Client: How does a nanobody grip a surface where small hydrophobic side chains lie among charged ones? The site has to be covered without leaving buried charges unpaired. My target is a YCII-related domain-containing protein from Sphingomonadales.

Target sequence: MNTSNKRALRVAVHVPVAPATLAALLGGHRGALEDDPVMARMLAILRAPGALGDFGVYHGVAEIGLGWETFAPSPDANPTLGSAGQIEHSPTVTLVSWIPAEAPAEAIDGALAALMDAHPWEVPVIEVTETRLLVRG

Starting nanobody: QLQLVESGGGLVQPGGSLRLSCEASGFTFSSRSMYWYRQAPGKQRELVAFILKGGTAFYADSVKGRFTISRDNAKNTVYLQMNSLRPEDTAIYYCVTQERDPPGQEDYWGKGTPVTVSS

In silico complex, binder last:
């Protein structure tokens, strides 16, 4: 059995979700992922035909992480969530997927642009990291 | 004074078609992604389709191949062409756009336009 390396872009999207979504997911109700209004946008992009999450025989491949983003709005802020100067915890699902490095540049750019455009925050956290995936030869 | 006004809903037989429209005002329409959500009685709101500022469209699995979203930036209008309608498509359809206030997820929702598919 031969093993080789396949160059890929690892894409991690930190998706703000409703508190009820995170609670349901922690309670084992995985369908809550698709029911969340914001997460549904990201999943629609992931599951559309294209290079994101494309592992050949499997499509729309992603890893899901559950957690919270923490932050403090500045004392001068008028935050929608929480209070100015207070530490906040925002439920966040991390969606991790991969794009083959050999995908056409326009397909890569299109997928990344779609994720950015659909994200609700003005300054979203979307990480793109070059990596290598071990694959069977 | 952001406004989203849906129209085009109504009563239709299964297999029929409807075209929903949403006229937008109070923001730069061409720079925003636009969304259609629906809510059936007793159910949660669900995403139907959306279209990015550049025109790329995405669909929920339940409507792929039957619904088409489009936009006309000159008219500040997003459309949802619904074909091959089924009784399970019965819902109030909402036009939605994103408010990008960190850390909140506050969307702007229209009043909705009801669609009934009656067998």
């Amino acid at each position: 059995m031969n093993t080789s390396n396949k160059r890929a872009l690892r894409v991690a999207v930190h998706v703000p979700v409703a508190p009820a979504t995170l609670a349901a997911l922690l309670g084992g109700h995985r369908g809550a992922l698709e029911d969340d209004p914001v997460m549904a946008r990201m999943l629609a992009i992931l599951r559309a035909p294209g290079a994101l999450g494309d592992f050949g025989v499997y499509h729309g491949v992603a890893e899901i992480g559950l957690g919270w983003e923490t932050f403090a709005p500045s004392p001068d802020a008028n935050p929608t969530l929480g209070s100015a100067g207070q530490i906040e915890h925002s439920p966040t699902v991390t969606l991790v997927s991969w794009i083959p490095a050999e995908a056409p540049a326009e397909a890569i750019d299109g997928a990344l642009a779609a994720l950015m455009d659909a994200h609700p925050w003005e300054v979203p956290v979307i990480e793109v990291t070059e990596t290598r995936l071990l694959v069977r030869g | 004074q952001l406004q989203l006004v849906e129209s085009g809903g109504g009563l239709v037989q299964p297999g029929g078609s409807l075209r929903l429209s949403c006229e937008a005002s109070g923001f730069t329409f061409s720079s925003r992604s636009m969304y259609w959500y629906r809510q059936a009685p007793g159910k949660q709101r669900e995403l139907v389709a959306f279209i990015l500022k550049g025109g790329t469209a995405f669909y929920a699995d339940s409507v792929k191949g039957r619904f088409t979203i489009s936009r006309d930036n000159a008219k500040n209008t997003v459309y949802l062409q619904m074909n091959s309608l089924r009784p399970e498509d019965t819902a109030i359809y909402y036009c939605v756009t994103q408010e990008r206030d960190p850390p909140g997820q506050e969307d702007y929702w229209g009043k909705g336009t009801p669609v009934t598919v009656s067998s």

Consultant: The structures and binding outcomes here are computational estimates, and none has been measured. Numbering runs sequentially along each chain, not by an antibody scheme.

At the start, binder F50 and F58 in CDR2 cover a largely helical patch made of target A44, I45, A48, A114 and A118. Target R41 is surrounded: binder Y35, L47 and F50 lie against it, Y37 and Q98 hydrogen-bond to it, and D107 pairs with its charge. Binder K53 forms a salt bridge with target D117.

Client: Compare the P103R mutant with the starting nanobody: which binds more tightly?

Consultant: The mutant is predicted to. In CDR3, the proline rests against target F71 and L81, whereas the arginine finds no lasting partner, so the contacts do not explain the gain. P103R enters the working design.

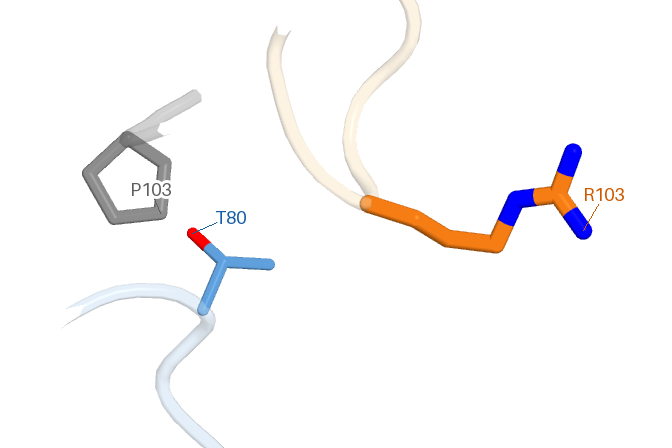
P103R near target T80, with the old binder laid onto the new pose, the old side chain in gray, the new one in orange and the target in blue. The close-ups each come from a single predicted structure, whose polar contacts are dashed; the discussion ignores those that don't recur across predictions.

Client: Is F50Y an upgrade over the working design?

Consultant: No, it is a large predicted downgrade. Binder F50 sits against target R41, A44, I45 and A118, and with tyrosine there is no reliable model of the complex. The added hydroxyl probably lacks room or a hydrogen-bond partner in this mostly nonpolar spot. F50 stays.

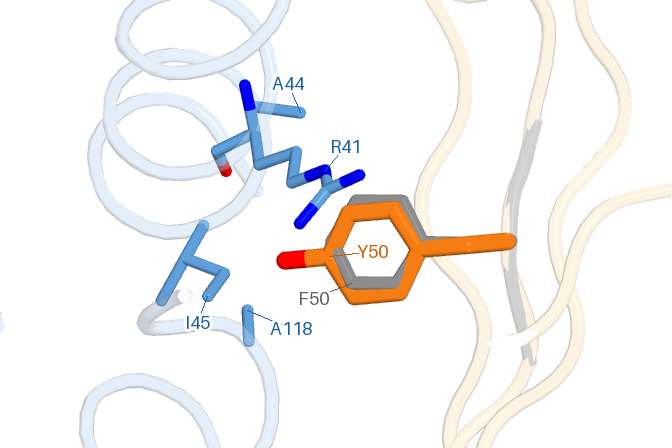
F50Y laid onto the earlier design's pose, with target R41, A44, I45 and A118.

Client: If I try Y35W, what would you anticipate?

Consultant: A decline in predicted binding. Either ring at this CDR1 position leans on target R41, but with tryptophan, binder L47 loses its own contact with that arginine. The larger indole may disturb the fit around it, and the tyrosine is kept.

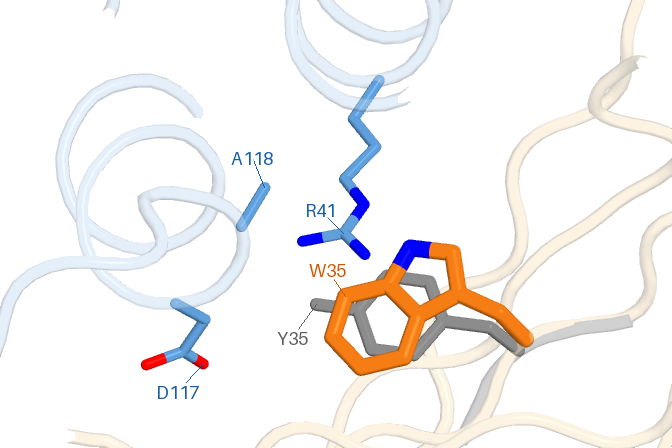
Y35W with target R41, D117 and A118.

Client: Which holds the target better, F58R or the working design?

Consultant: The working design, by a wide computed margin. Binder F58 spans target A44, I45, A48 and A114, while the arginine mutant cannot be placed with confidence. Alanine and isoleucine side chains offer nothing to offset a buried charge, which is the likely trouble.

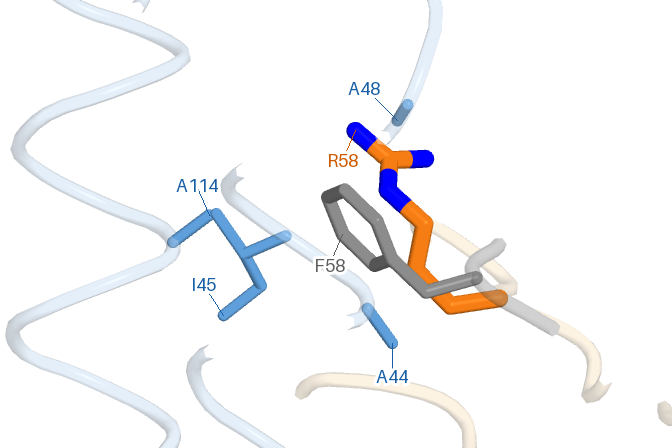
F58R with target A44, I45, A48 and A114.

Client: Does Y59L improve on the working design?

Consultant: No, it is modelled as a downgrade. Binder Y59 in CDR2 only grazes target A44, and leucine makes no consistent contact. Elsewhere, binder L52 and D101 gain contacts with target D117 and T80, but binder F58 leaves target A114, and binder K64 loses a hydrogen bond to the backbone of target R47. The tyrosine may help position its neighbours.

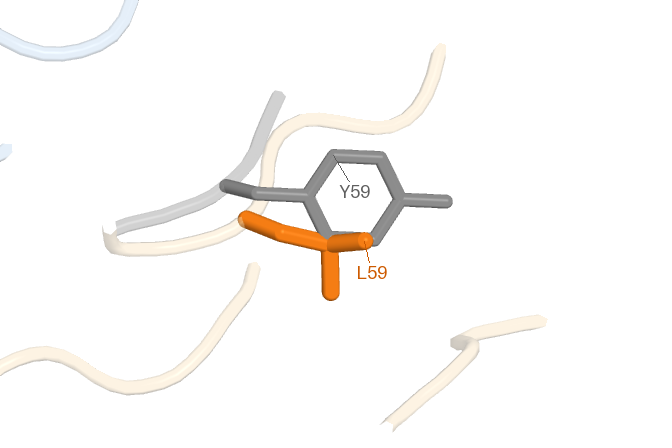
Y59L, with no target residue near enough to be drawn.

Client: What should I expect from Y59M?

Consultant: A predicted decline. Methionine also gives up the light touch on target A44, and the bond from binder K64 to target R47 disappears again. Neither aliphatic substitution replaces the tyrosine, which suggests that its side chain supports this stretch of the binder. Y59 remains.

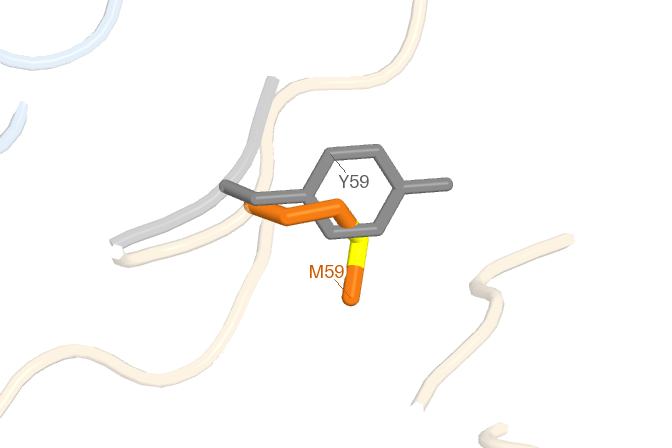
Y59M, with no target residue within drawing distance.

Client: Between F58I and the working design, which binds more tightly?

Consultant: The working design is expected to. Isoleucine still meets target A44 and I45 but misses A48 and A114. Binder K53 picks up packing against target D117, while binder K64 loses its bond to target R47. A short, branched side chain seems unable to cover what the ring covers.

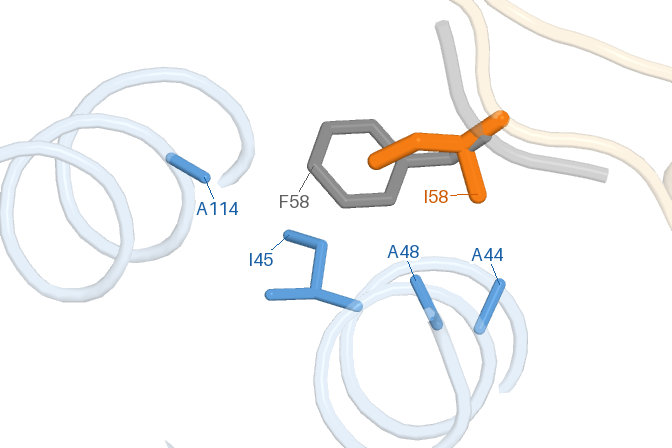
F58I with target A44, I45, A48 and A114.

Client: Is D101N an upgrade?

Consultant: No, it is computed to be a sideways move. The CDR3 aspartate hardly reaches target E122. Asparagine hydrogen-bonds to target T80 and pairs backbone to backbone with E122, while binder L52 and R100 settle against target D117. These extra contacts bring no clear predicted benefit, perhaps because new hydrogen bonds merely replace bonds to water. The substitution is not carried forward.

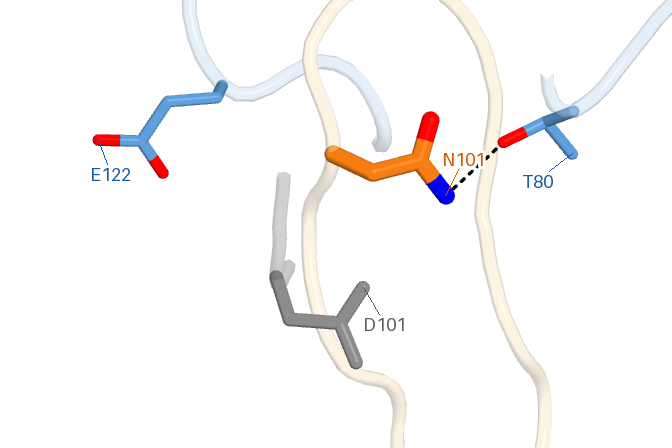
D101N with target T80 and E122, the old binder laid onto the new pose.

Client: What outcome would you anticipate for S33R?

Consultant: A steep decline in predicted binding. Binder S33 in CDR1 just brushes target D117, and with arginine no dependable binding arrangement emerges. An acid nearby does not guarantee a salt bridge: there may simply be too little space for so long a side chain. The serine stays.

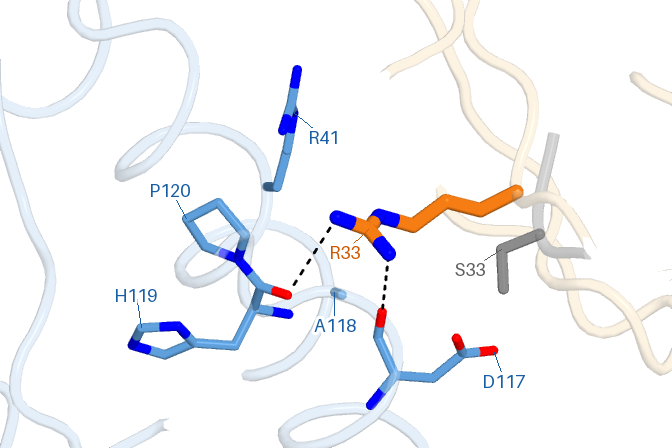
S33R with target R41, D117, A118, H119 and P120.

Client: Set D107Y beside the working design. Which is the tighter binder?

Consultant: The working design, according to the predictions. In CDR3, tyrosine trades the aspartate's salt bridge with target R41 for a hydrogen bond and packing. Target D117 also changes partners, losing its salt bridge with binder K53 but gaining one with R100, along with contacts from binder S33 and L52. The lost charge or the added bulk beside target R41 could be responsible, though so much shifts that the cause is uncertain.

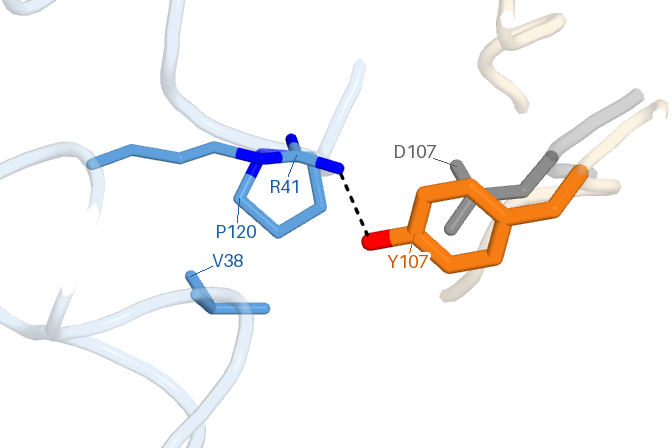
D107Y with target V38, R41 and P120.

Client: Would F58M count as an upgrade?

Consultant: No, as a predicted downgrade. Methionine keeps target I45 and A48 but lets go of A44 and A114. Binder K53 and Q98 gain packing against target D117 and R41, while binder K64 again loses target R47. Like isoleucine, methionine covers only part of the patch, so the breadth of the ring appears to matter as well as its hydrophobicity. Binder F58 is retained.

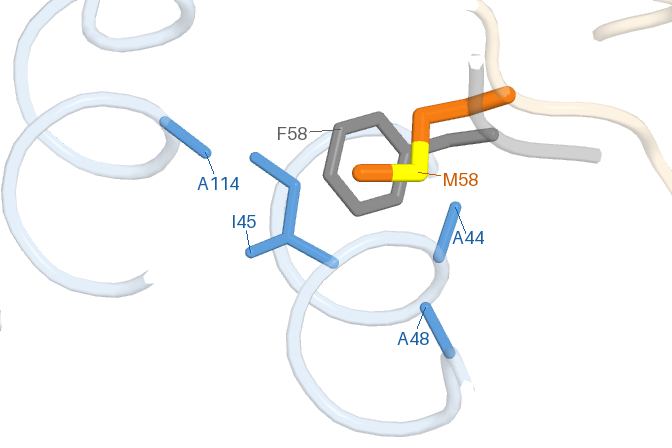
F58M with target A44, I45, A48 and A114.

Client: If I try D101Y, what happens to binding?

Consultant: It is predicted to improve. Where aspartate only skims target E122, tyrosine lies against target T80 and makes a main-chain hydrogen bond with E122. Binder P102 adds another with target V123, and binder L52 meets target D117. The ring plausibly helps align CDR3 with the target's backbone, although asparagine also bonds to E122, so that bond alone seems insufficient. The gain comes despite binder K53 and D107 losing their salt bridges to target D117 and R41. D101Y joins P103R in the working design.

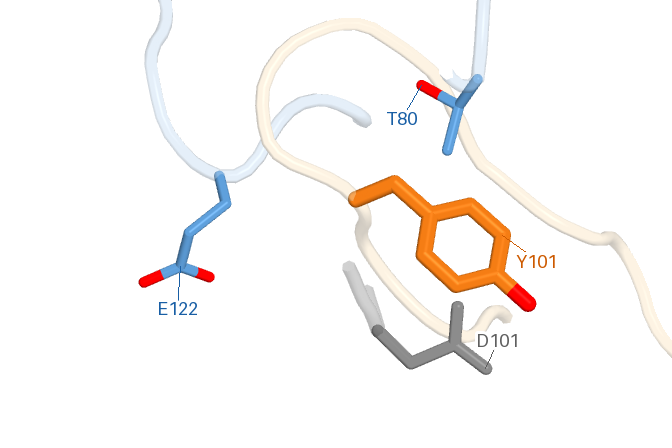
D101Y with target T80 and E122, the old binder laid onto the new pose.

Client: Compare G104L with this working design: which binds better?

Consultant: The working design is predicted to, by far. The CDR3 glycine lightly touches target T80, P120 and W121, whereas leucine presses against T80. Binder F50 gains target A44 but loses A118, and binder L47 and Q98 lose their packing with target R41 and P120. Glycine's small size or backbone freedom may be what lets the loop settle without displacing the rest.

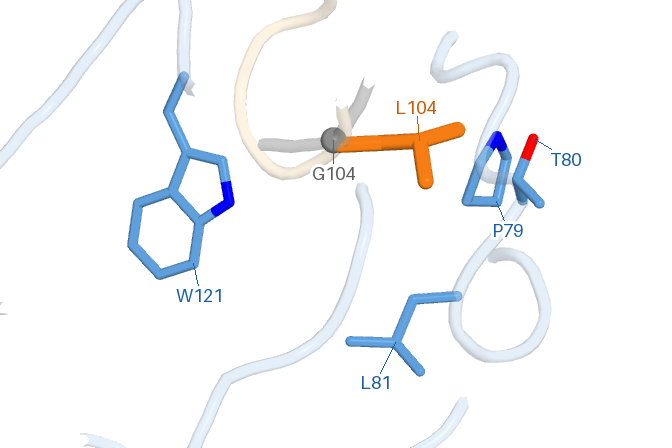
G104L with target P79, T80, L81 and W121.

Client: Is Q98L a step up from the working design?

Consultant: No, a modelled step down. Binder Q98 in CDR3 hydrogen-bonds to target R41 and rests on P120, while leucine scarcely reaches R41. New polar contacts from binder S33 and R100 to target D117 do not compensate. The amide probably matters as an acceptor for the target's arginine, a role leucine cannot fill. Q98 stays.

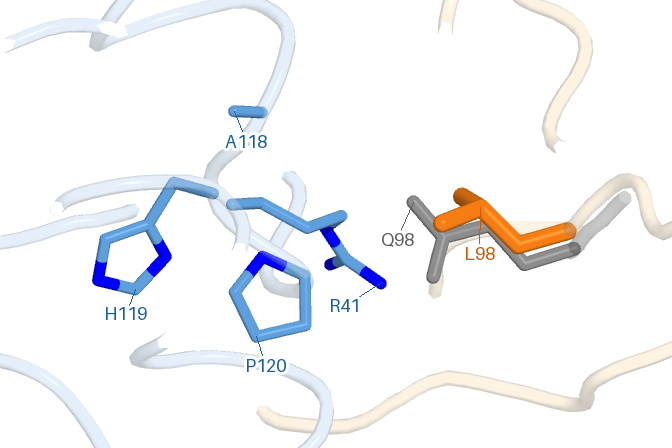
Q98L with target R41, A118, H119 and P120.

Client: What would you expect from R100K?

Consultant: An improvement in computed binding. Both residues at this CDR3 position hydrogen-bond to the backbone of target D117 and H119 and lie along P120, W121 and E122, so the contacts do not explain the difference. Lysine's compact ammonium group might fit better among the carbonyls at the end of the helix. R100K is carried forward.

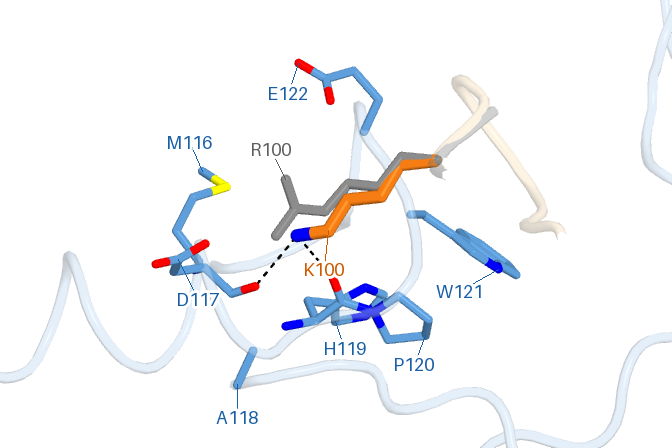
R100K with target D117, H119, P120, W121 and E122 among the residues drawn.

Client: Which design comes out best overall?

Consultant: The one carrying R100K, D101Y and P103R. It is predicted to bind far better than the start, with a confidently modelled interface.

Final nanobody: QLQLVESGGGLVQPGGSLRLSCEASGFTFSSRSMYWYRQAPGKQRELVAFILKGGTAFYADSVKGRFTISRDNAKNTVYLQMNSLRPEDTAIYYCVTQEKYPRGQEDYWGKGTPVTVSS

In this complex, binder R103 does have partners: it forms a salt bridge with target E69 and lies against L81 and W121. These contacts are not established when P103R first appears, so they may depend on the later changes in the loop.

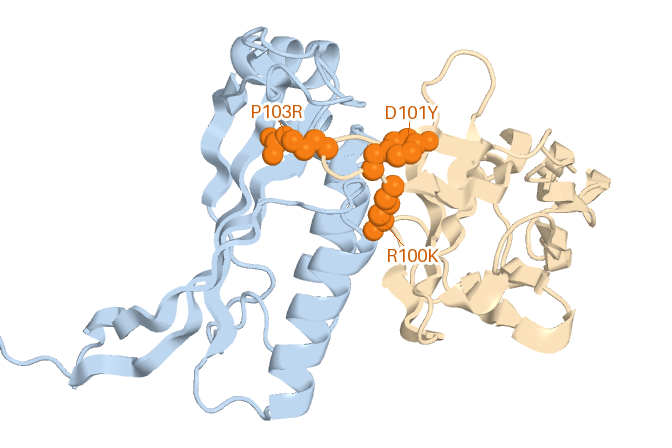
The whole final complex, with the target in pale blue, the binder in pale orange and the side chains that differ from the start as orange spheres.

Client: So what does this target want from a binder?

Consultant: The predictions favor phenylalanines at binder positions 50 and 58 over the target's alanine and isoleucine patch. Around target R41, they favor tyrosine at binder position 35 and a hydrogen-bonding glutamine at 98, alongside framework Y37 and L47, which are not varied here. Binder Y59 appears to support K64, which together with binder D61 holds target R47.

In CDR3, they favor lysine at 100 against the target's backbone, tyrosine at 101 against target T80, and arginine at 103, with main-chain pairing to target E122 and V123.

They weigh most heavily against a hydroxyl on binder F50, arginine at 33 or 58, and leucine in place of G104. They also disfavor aliphatic replacements at binder positions 58, 59 and 98, tryptophan at 35 and tyrosine at 107, even where these bring new contacts elsewhere.